The target is the POTRA domain of bovine sorting and assembly machinery component 50 homolog, a protein of the mitochondrial outer membrane. Its site combines a β-strand, available for backbone pairing, with a helical stretch bearing hydrophobic and charged side chains. The binder is a nanobody, and residues are numbered sequentially along each chain. None of these binders has been made or tested, so structures and outcomes alike are computed.

Target sequence: VVVQHVHFDGLGRTKDDIIMYEIRDVFKAKNLIEVMRKSHEAREKLLRLGIFRQVDVLIDTCQGDDALPNGLDVTFEVTEL

Starting binder: QVQLQESGGGLVQAGGSLRLSCAASGRSISDFDNGWFRQAPGKEREFVAAIDWRDGSTNYADSVKGRFTISRDNAKNTVYLQMNSLKPEDTAVYYCAALGYDSKYTYRNYWGQGTQVTVSS

Backbone model:
């Protein structure tokens, strides 16, 4: 299992660089259990920024031309304050 | 986009050293967290080392701490992994990785093709 992409849905005005620090550990996950745990930790970190009303996590298989057989995508669905 | 090319792999005796290089093109390595992963036959790809894009701080997997050192040369657009005190369990394909933006609000690792490291006992 390898995390290929992390995507944010619901961002409008948030600077991209401040959120990378909060999610980059997700890419270190070596198995599905770690993907789930690190994604939950990232959700908590994002909420602690104080700029989101809600953060939801979706984990799915990677789709598209660059997809690996064991590739996962993680999406953070956010609502900005 | 960024293209990554690893080099420096090979066969080495246990206790020996190798230095891996990762030449980047297309974008500057300073725009990314840079790292190394490895994959042994039949195992999951695992994290080895990373260097922070802003402050240059490093972190390592426990299995390699004290033996491996990640560094980079922004002028040469190249990331390095110095591997010392090599053990047979370090045998793997080593992949260079660059973590950064793919498009607005999407982050990904860009990967090299890998270089084989074989450590004989």
């Amino acid at each position: 299992v390898v995390v290929q992409h992390v995507h944010f849905d619901g961002l409008g005005r948030t600077k991209d660089d401040i959120i990378m620090y909060e999610i980059r550990d997700v890419f270190k996950a070596k198995n599905l259990i770690e993907v789930m745990r690190k994604s939950h930790e990232a959700r908590e970190k994002l909420l602690r920024l104080g700029i989101f009303r809600q953060v939801d996590v979706l984990i799915d298989t990677c789709q598209g031309d660059d997809a690996l057989p064991n590739g996962l995508d993680v999406t953070f669905e956010v609502t900005e304050l | 986009q960024v293209q990554l090319q690893e080099s420096g792999g090979g066969l080495v005796q246990a206790g020996g050293s190798l230095r891996l290089s990762c030449a980047a093109s297309g974008r500057s390595i300073s725009d990314f967290d840079n790292g190394w992963f490895r994959q042994a036959p039949g195992k999951e790809r695992e994290f080895v080392a990373a260097i922070d894009w802003r402050d240059g701080s490093t972190n390592y997997a426990d299995s390699v701490k004290g033996r491996f050192t990640i560094s980079r040369d922004n002028a040469k657009n190249t990331v390095y992994l110095q591997m010392n005190s090599l053990k047979p369990e370090d045998t793997a394909v080593y992949y260079c990785a660059a973590l950064g933006y793919d498009s607005k609000y999407t982050y990904r690792n860009y990967w090299g093709q890998g270089t084989q490291v074989t450590v004989s006992s």

At the outset, the binder's CDR3 loop pairs with the target's strand at Val6 and Phe8, while Asp33 in CDR1 and Asp52 in CDR2 form salt bridges with target Arg24. Each trial makes substitutions in the baseline, the best binder so far, and is judged against it.

How do p.Arg54Phe and p.Asn109Gln together rate as a modification to the binder?

Prediction: Beneficial, most likely, and both enter the baseline. In CDR3, Asn109 only grazes target Gln4 and Phe27, whereas Gln109 makes a backbone hydrogen bond with Gln4 and packs against Phe27. Binder Trp111 also gains contact with target Val2. In CDR2, Phe54 gives up arginine's salt bridge to target Asp17 and merely brushes Tyr21. Longer strand pairing may outweigh that loss, but neither substitution is tried alone.

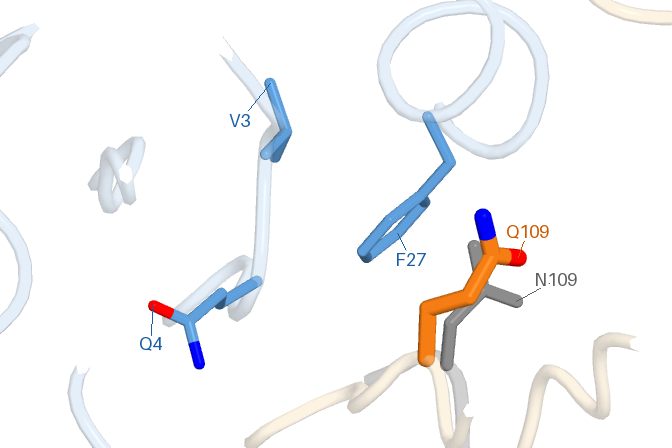
The p.Asn109Gln substitution, with the old side chain gray, the new one orange, and target Val3, Gln4 and Phe27 blue. Throughout, dashed lines are the polar contacts of just the one model drawn; the text goes by what most predictions agree on, which may be fewer bonds.

Does p.Trp53Arg affect how the binder binds the target?

Prediction: It seems to: binding weakens, and the baseline stands. Trp53 in CDR2 lies against target Asp17 and Met20, but arginine keeps only Met20. Binder Phe54 picks up Asp17, while the hydrogen bond from binder Asp52 to target Tyr21 disappears. A broad ring probably covers this helical surface better than a flexible, charged chain.

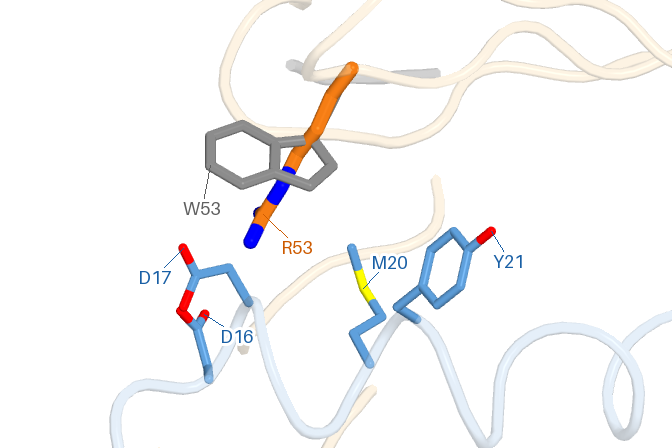
The p.Trp53Arg substitution near target Asp16, Asp17, Met20 and Tyr21.

Is the p.Tyr107Phe variant expected to bind more strongly?

Prediction: No, it appears comparable, so tyrosine stays. Both CDR3 residues pair with the backbone of target Val6 and pack against Phe8, Ile19, Met20, Ile23 and Phe27. Phenylalanine loses the hydrogen bond to the backbone of target Asp16 but packs against that residue instead. The ring seems to matter more than its hydroxyl.

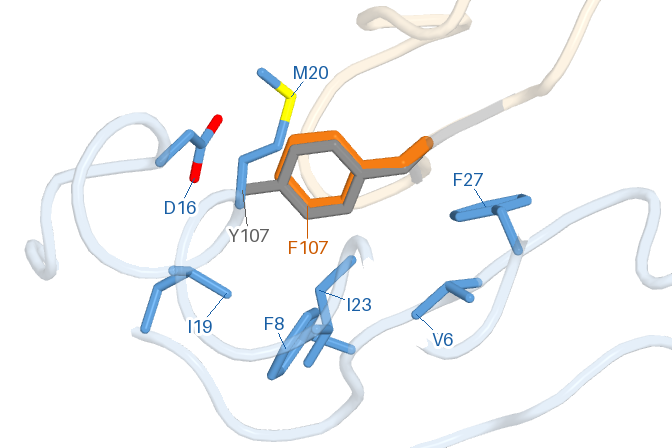
The p.Tyr107Phe substitution among target Phe8, Ile19, Met20, Ile23 and Phe27.

Does p.Arg108Ser give better predicted affinity than the baseline has?

Prediction: Yes, better affinity, and Ser108 is carried forward. Arg108 in CDR3 packs on target His5 and forms a salt bridge with Asp66; serine only skims Gln4, His5 and Phe27. Elsewhere, binder Arg45 gains target Val2, and packing on target Asp16 passes from binder Tyr105 to Tyr107. The contacts offer no clear explanation, though a small residue may let the paired strands settle more easily.

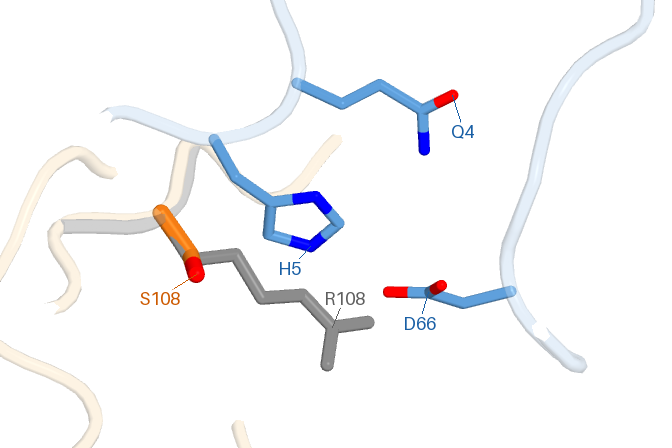
The p.Arg108Ser substitution beside target Gln4, His5 and Asp66.

How would you rate p.Tyr101Asp?

Prediction: Neutral, most likely, and it is not adopted. Tyr101 in CDR3 rests against target Asp16, while aspartate has no lasting contact with the target. That packing apparently contributes little.

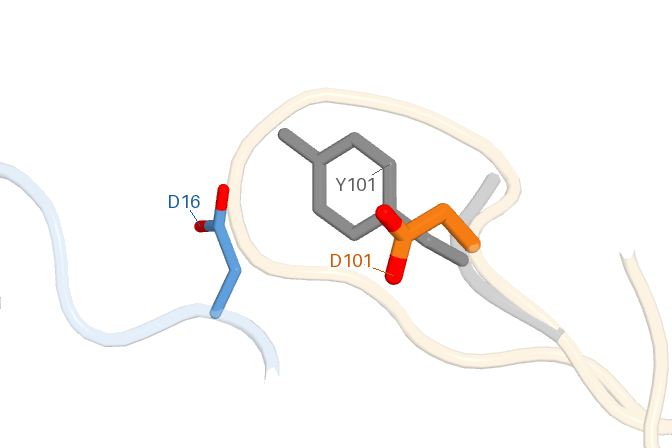
The p.Tyr101Asp substitution near target Asp16.

Does p.Leu99Tyr make a difference to binding?

Prediction: It seems to: binding weakens sharply, so leucine stays. Leu99 in CDR3 packs against target Arg24 and Phe27. With tyrosine, the binder cannot be placed reliably, so there are no new contacts to interpret. A bulky ring may simply not fit against the helix.

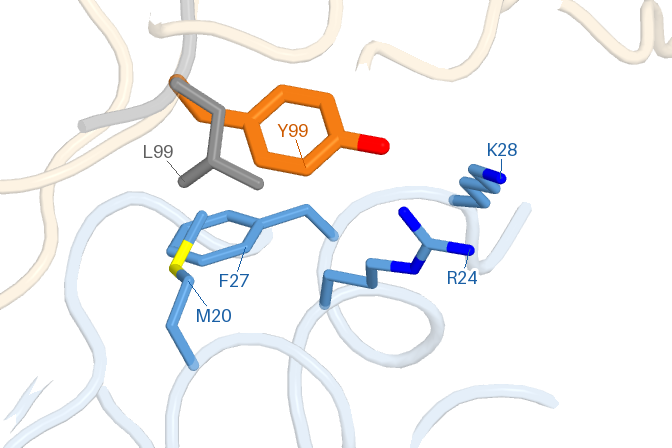
The p.Leu99Tyr substitution with target Met20, Arg24, Phe27 and Lys28.

Is a variant combining p.Trp53Arg, p.Tyr105Ser and p.Tyr107Phe predicted to bind more strongly?

Prediction: No, it appears comparable, and the baseline is unchanged. Arg53 keeps target Met20 and adds a salt bridge to Asp16. In CDR3, Ser105 preserves backbone pairing with target Phe8 and packs against it, but loses tyrosine's contacts with Leu11 and Gly12. Phe107 retains the hydrophobic contacts. Since Arg53 alone is unfavorable, something here may compensate, perhaps its new salt bridge or the smaller residue at 105.

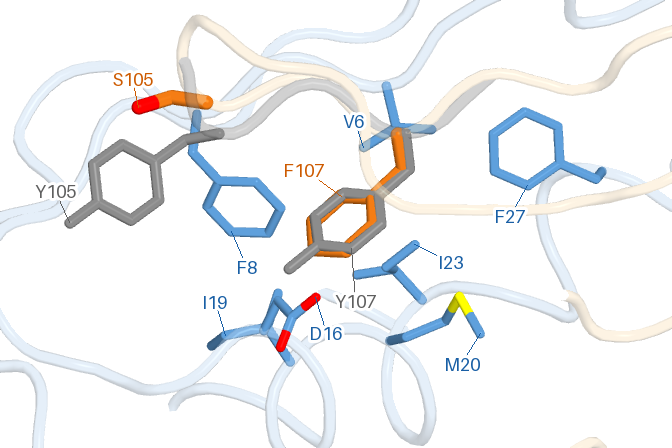
The p.Tyr107Phe and p.Tyr105Ser substitutions with target Val6, Phe8, Asp16 and Met20.

Do p.Leu99Asp, p.Tyr101Asn and p.Ser108Leu improve on the baseline's computed affinity?

Prediction: No, far poorer affinity, and none is kept. No trustworthy arrangement of the complex emerges. Replacing leucine with a charge beside target Phe27 could be costly, but the changes at 101, next to target Asp16, and 108, next to His5, cannot be excluded.

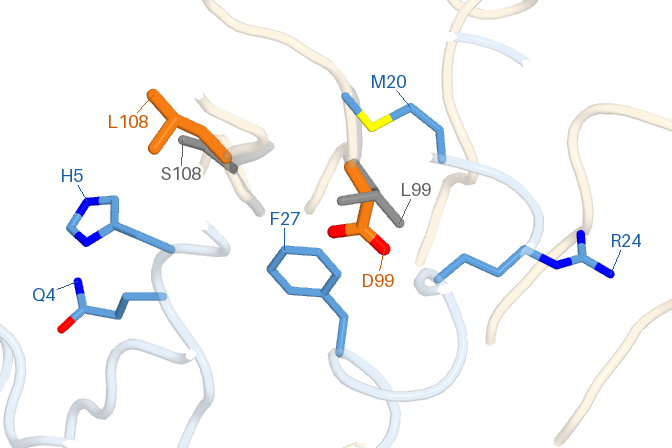
The p.Leu99Asp and p.Ser108Leu substitutions with target Gln4, His5, Met20, Arg24 and Phe27.

How does the pair p.Tyr101Glu and p.Tyr107Arg rate?

Prediction: Very harmful, most likely, and both are discarded. Glu101 still touches target Asp16, but now brings like charges together. Arg107 forms a salt bridge with Asp16 yet loses tyrosine's packing on Ile19 and Ile23. The binder also loses hydrogen bonds to target Tyr21 and Phe27. Repulsion and a charge in a hydrophobic patch are both plausible causes.

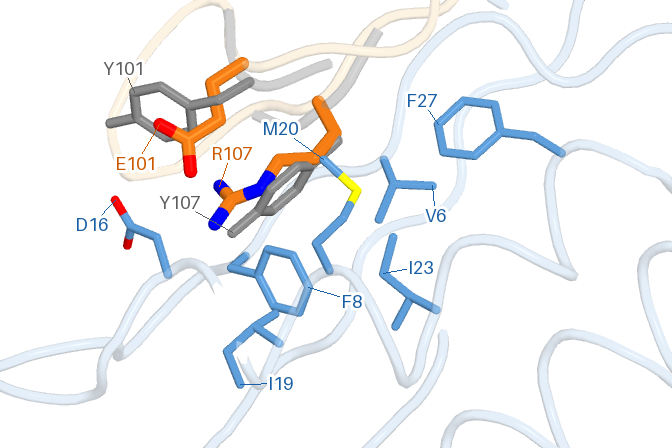
The p.Tyr107Arg and p.Tyr101Glu substitutions with target Phe8, Asp16, Ile19, Ile23 and Phe27.

Do p.Trp53Val, p.Tyr105Ile and p.Ser108Gln together affect binding?

Prediction: They seem to: binding weakens greatly, and the baseline holds. Val53 still touches target Met20. Ile105 keeps the pairing with target Phe8 but loses Leu11 and Gly12, while Gln108 adds hydrogen bonds to His5 and Asp66. Farther away, contacts with target Val2, Tyr21 and Phe27 are lost as others form along the helix. No single substitution can be blamed, but new hydrogen bonds evidently do not guarantee a better design.

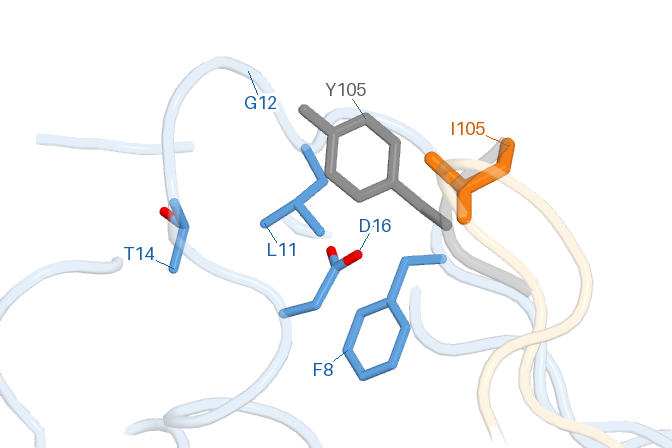
The p.Tyr105Ile substitution near target Phe8, Leu11 and Gly12.

Should we expect stronger binding from p.Phe54Asn with p.Tyr107Phe?

Prediction: No, it appears comparable, so neither is taken up. Asn54, like phenylalanine, hardly reaches target Tyr21, and Phe107 keeps tyrosine's packing without its hydrogen bond to Asp16. Position 54 seems to have little need of a ring.

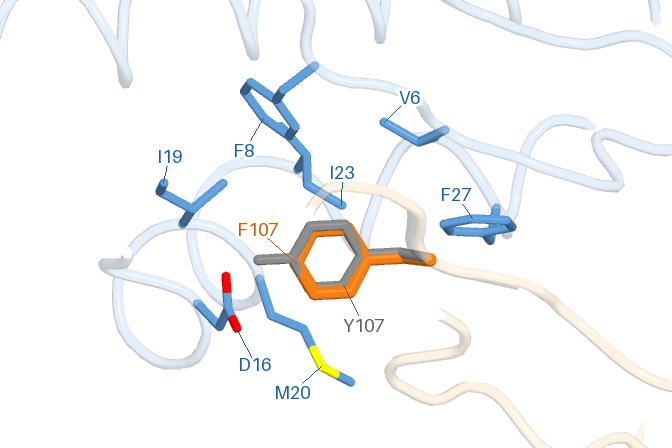
The p.Tyr107Phe substitution with target Val6, Phe8, Asp16 and Phe27.

Does p.Tyr105Asn give the binder better predicted affinity?

Prediction: Yes, better affinity, and Asn105 joins the baseline. Asparagine retains backbone pairing with target Phe8 and packing on Leu11. It adds packing on Phe8, and hydrogen-bonds to the backbone of Leu11 instead of Gly12. A short amide seems well matched to the place where the target's strand gives way to a loop.

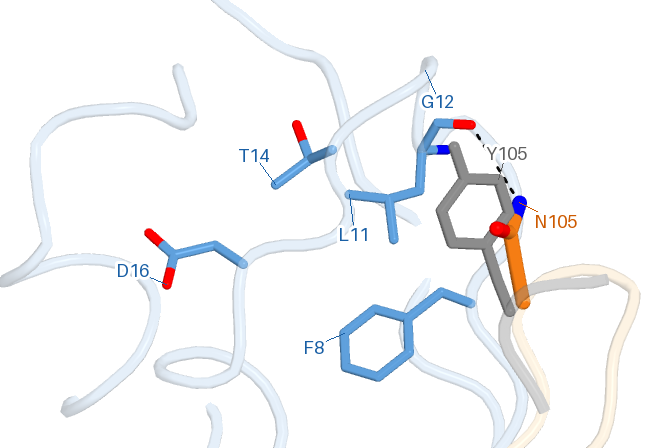
The p.Tyr105Asn substitution beside target Phe8, Leu11 and Gly12.

How do p.Trp53Arg and p.Tyr107Phe rate on this baseline?

Prediction: Harmful, most likely, and neither is retained. Arg53 trades tryptophan's packing on target Asp17 for a salt bridge and keeps Met20, while binder Asn105 loses its hydrogen bond to target Leu11. Phe107 makes the same contacts as tyrosine. The earlier single substitutions point toward arginine as the likelier cause, despite its salt bridge.

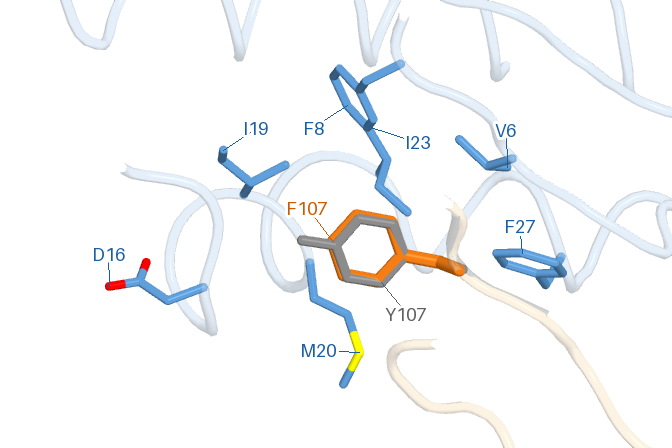
The p.Tyr107Phe substitution with target Phe8, Ile19, Met20 and Ile23.

Does p.Leu99Phe alter binding?

Prediction: It seems to: binding weakens severely, and leucine remains. Phenylalanine keeps target Arg24 and Phe27 and also reaches Met20 and Ile23. However, binder Phe37 loses target Lys28, and binder Gln109 loses its hydrogen bond to the backbone of Phe27. The ring may wedge neighboring parts of the interface apart, which would fit the result with tyrosine too.

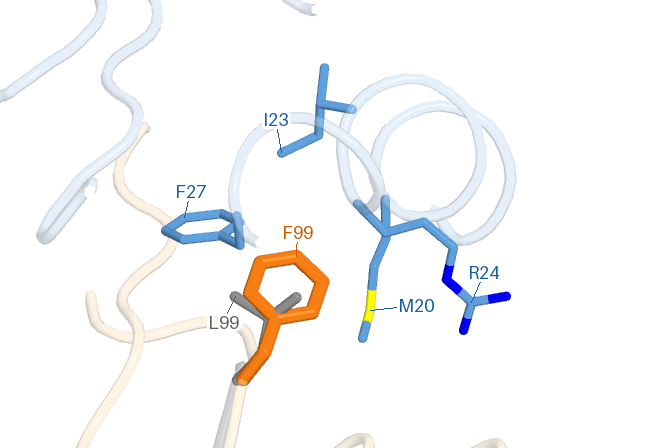
The p.Leu99Phe substitution against target Met20, Ile23, Arg24 and Phe27.

With Asn105 in place, is p.Tyr107Phe alone predicted to bind more strongly?

Prediction: No, it again appears comparable, and is not adopted. Phenylalanine preserves the strand pairing and hydrophobic packing and adds a contact with target Asp16. The two rings look interchangeable.

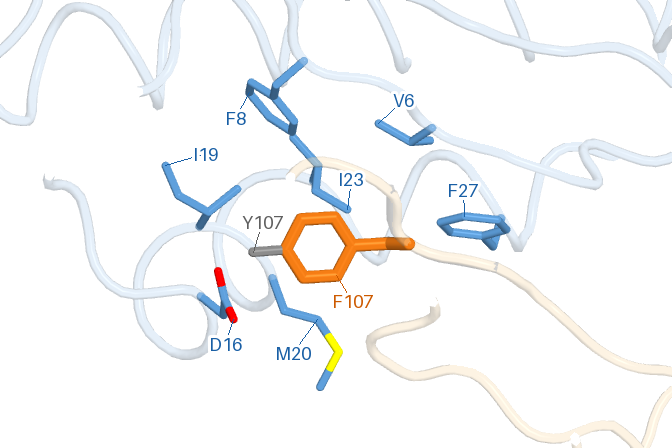
The p.Tyr107Phe substitution with target Val6, Phe8, Asp16 and Ile23.

Do p.Phe54His and p.Leu99Ile give better modelled affinity than the baseline has?

Prediction: No, much poorer affinity, so both are dropped. His54 brushes target Asp17 instead of Tyr21. Ile99 keeps target Phe27 but exchanges Arg24 for Met20. Binder Gln109 gains a hydrogen bond to target Val3, yet framework residues Phe37 and Glu44 lose target Lys28 and Asn31. Isoleucine branches closer to the backbone than leucine and may shift the fit, although this pair does not isolate it.

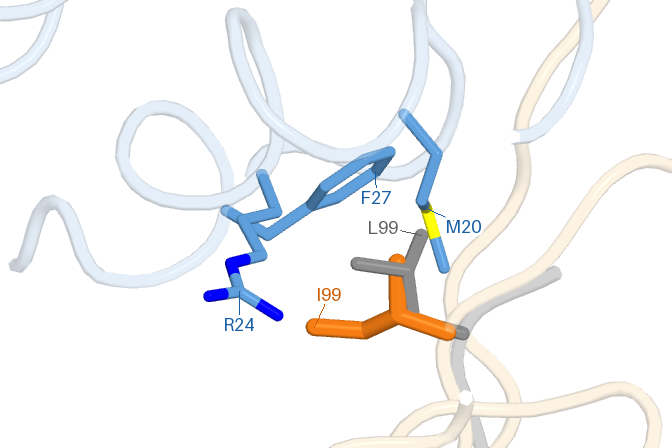
The p.Leu99Ile substitution against target Met20, Arg24 and Phe27.

How does p.Tyr107Thr rate as a modification?

Prediction: Harmful, most likely, and the baseline stands. Threonine still pairs with target Val6 and touches Ile23 and Phe27, but no longer reaches Phe8, Ile19 or Met20. Nearby, binder Asn105 loses its packing on Phe8 and its hydrogen bond to Leu11. Threonine is probably too small to fill the space between strand and helix.

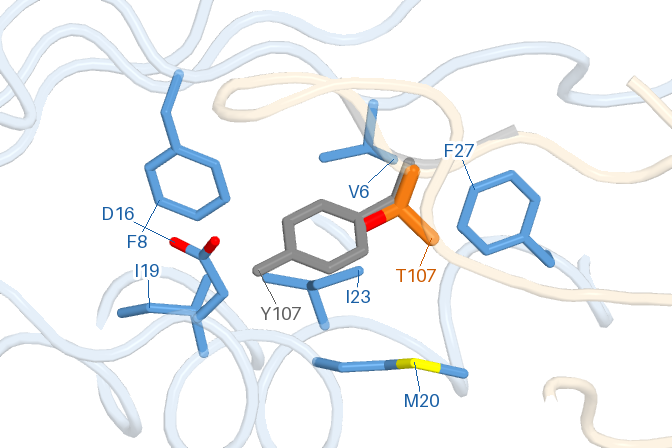
The p.Tyr107Thr substitution among target Phe8, Ile19, Met20, Ile23 and Phe27.

Does p.Ser108Phe affect how the binder holds the target?

Prediction: It seems to: binding weakens, so serine stays. Phenylalanine packs on target His5, which serine only grazes, but binder Arg45 loses target Val2 and binder Asp52 loses its hydrogen bond to target Tyr21. Arginine and glutamine at 108 also lack the Val2 contact, suggesting that bulk here disturbs the wider fit.

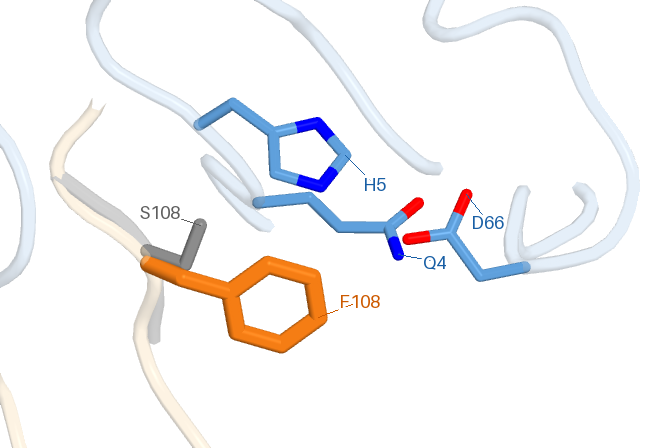
The p.Ser108Phe substitution beside target Gln4, His5 and Asp66.

Is the variant with p.Phe54Asn, p.Ser103Gly and p.Tyr107Phe predicted to bind more strongly?

Prediction: Yes, it appears to, and all three are kept. Asn54 remains barely within reach of target Tyr21, Phe107 adds packing on Asp16, and binder Trp53 loses target Met20. Neither serine nor glycine at 103 in CDR3 touches the target consistently, so the contacts do not explain the gain. Because the other two substitutions are neutral on an earlier baseline, glycine may help the loop bend, but it is never tried alone.

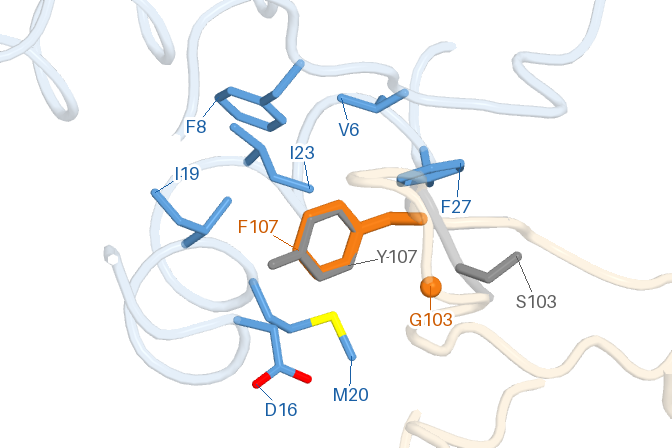
The p.Tyr107Phe and p.Ser103Gly substitutions with target Val6, Phe8, Met20 and Phe27.

This design is the best overall, with a confidently modelled interface and far better predicted binding than the start. It carries p.Arg54Asn, p.Ser103Gly, p.Tyr105Asn, p.Tyr107Phe, p.Arg108Ser and p.Asn109Gln.

Final binder: QVQLQESGGGLVQAGGSLRLSCAASGRSISDFDNGWFRQAPGKEREFVAAIDWNDGSTNYADSVKGRFTISRDNAKNTVYLQMNSLKPEDTAVYYCAALGYDGKNTFSQYWGQGTQVTVSS

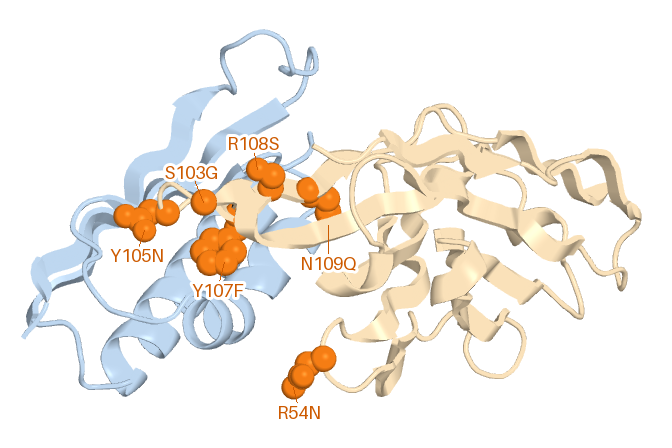
The final complex, with the target pale blue, the binder pale orange, and side chains that differ from the start as orange spheres.

What, then, does this target want? The predictions favor a CDR3 that pairs with the target's backbone at Phe8, Val6 and Gln4 through binder positions 105, 107 and 109. They favor asparagine at 105, an aromatic ring at 107 to fill the hydrophobic patch, and a small serine at 108; glutamine at 109 and glycine at 103 are supported only in combinations. Against the helix, they favor leucine at 99 and tryptophan at 53. The binder's Asp33 and Asp52 salt bridges to target Arg24 are present in both the starting and final designs but are never varied, while positions 54 and 101 look more tolerant.

The predictions argue against rings at 99, bulk at 108, shrinking 107 and, more tentatively, placing a charge at 99 or 107. At this site they favor a close overall fit over an extra salt bridge or a larger side chain that gains contacts at its neighbors' expense.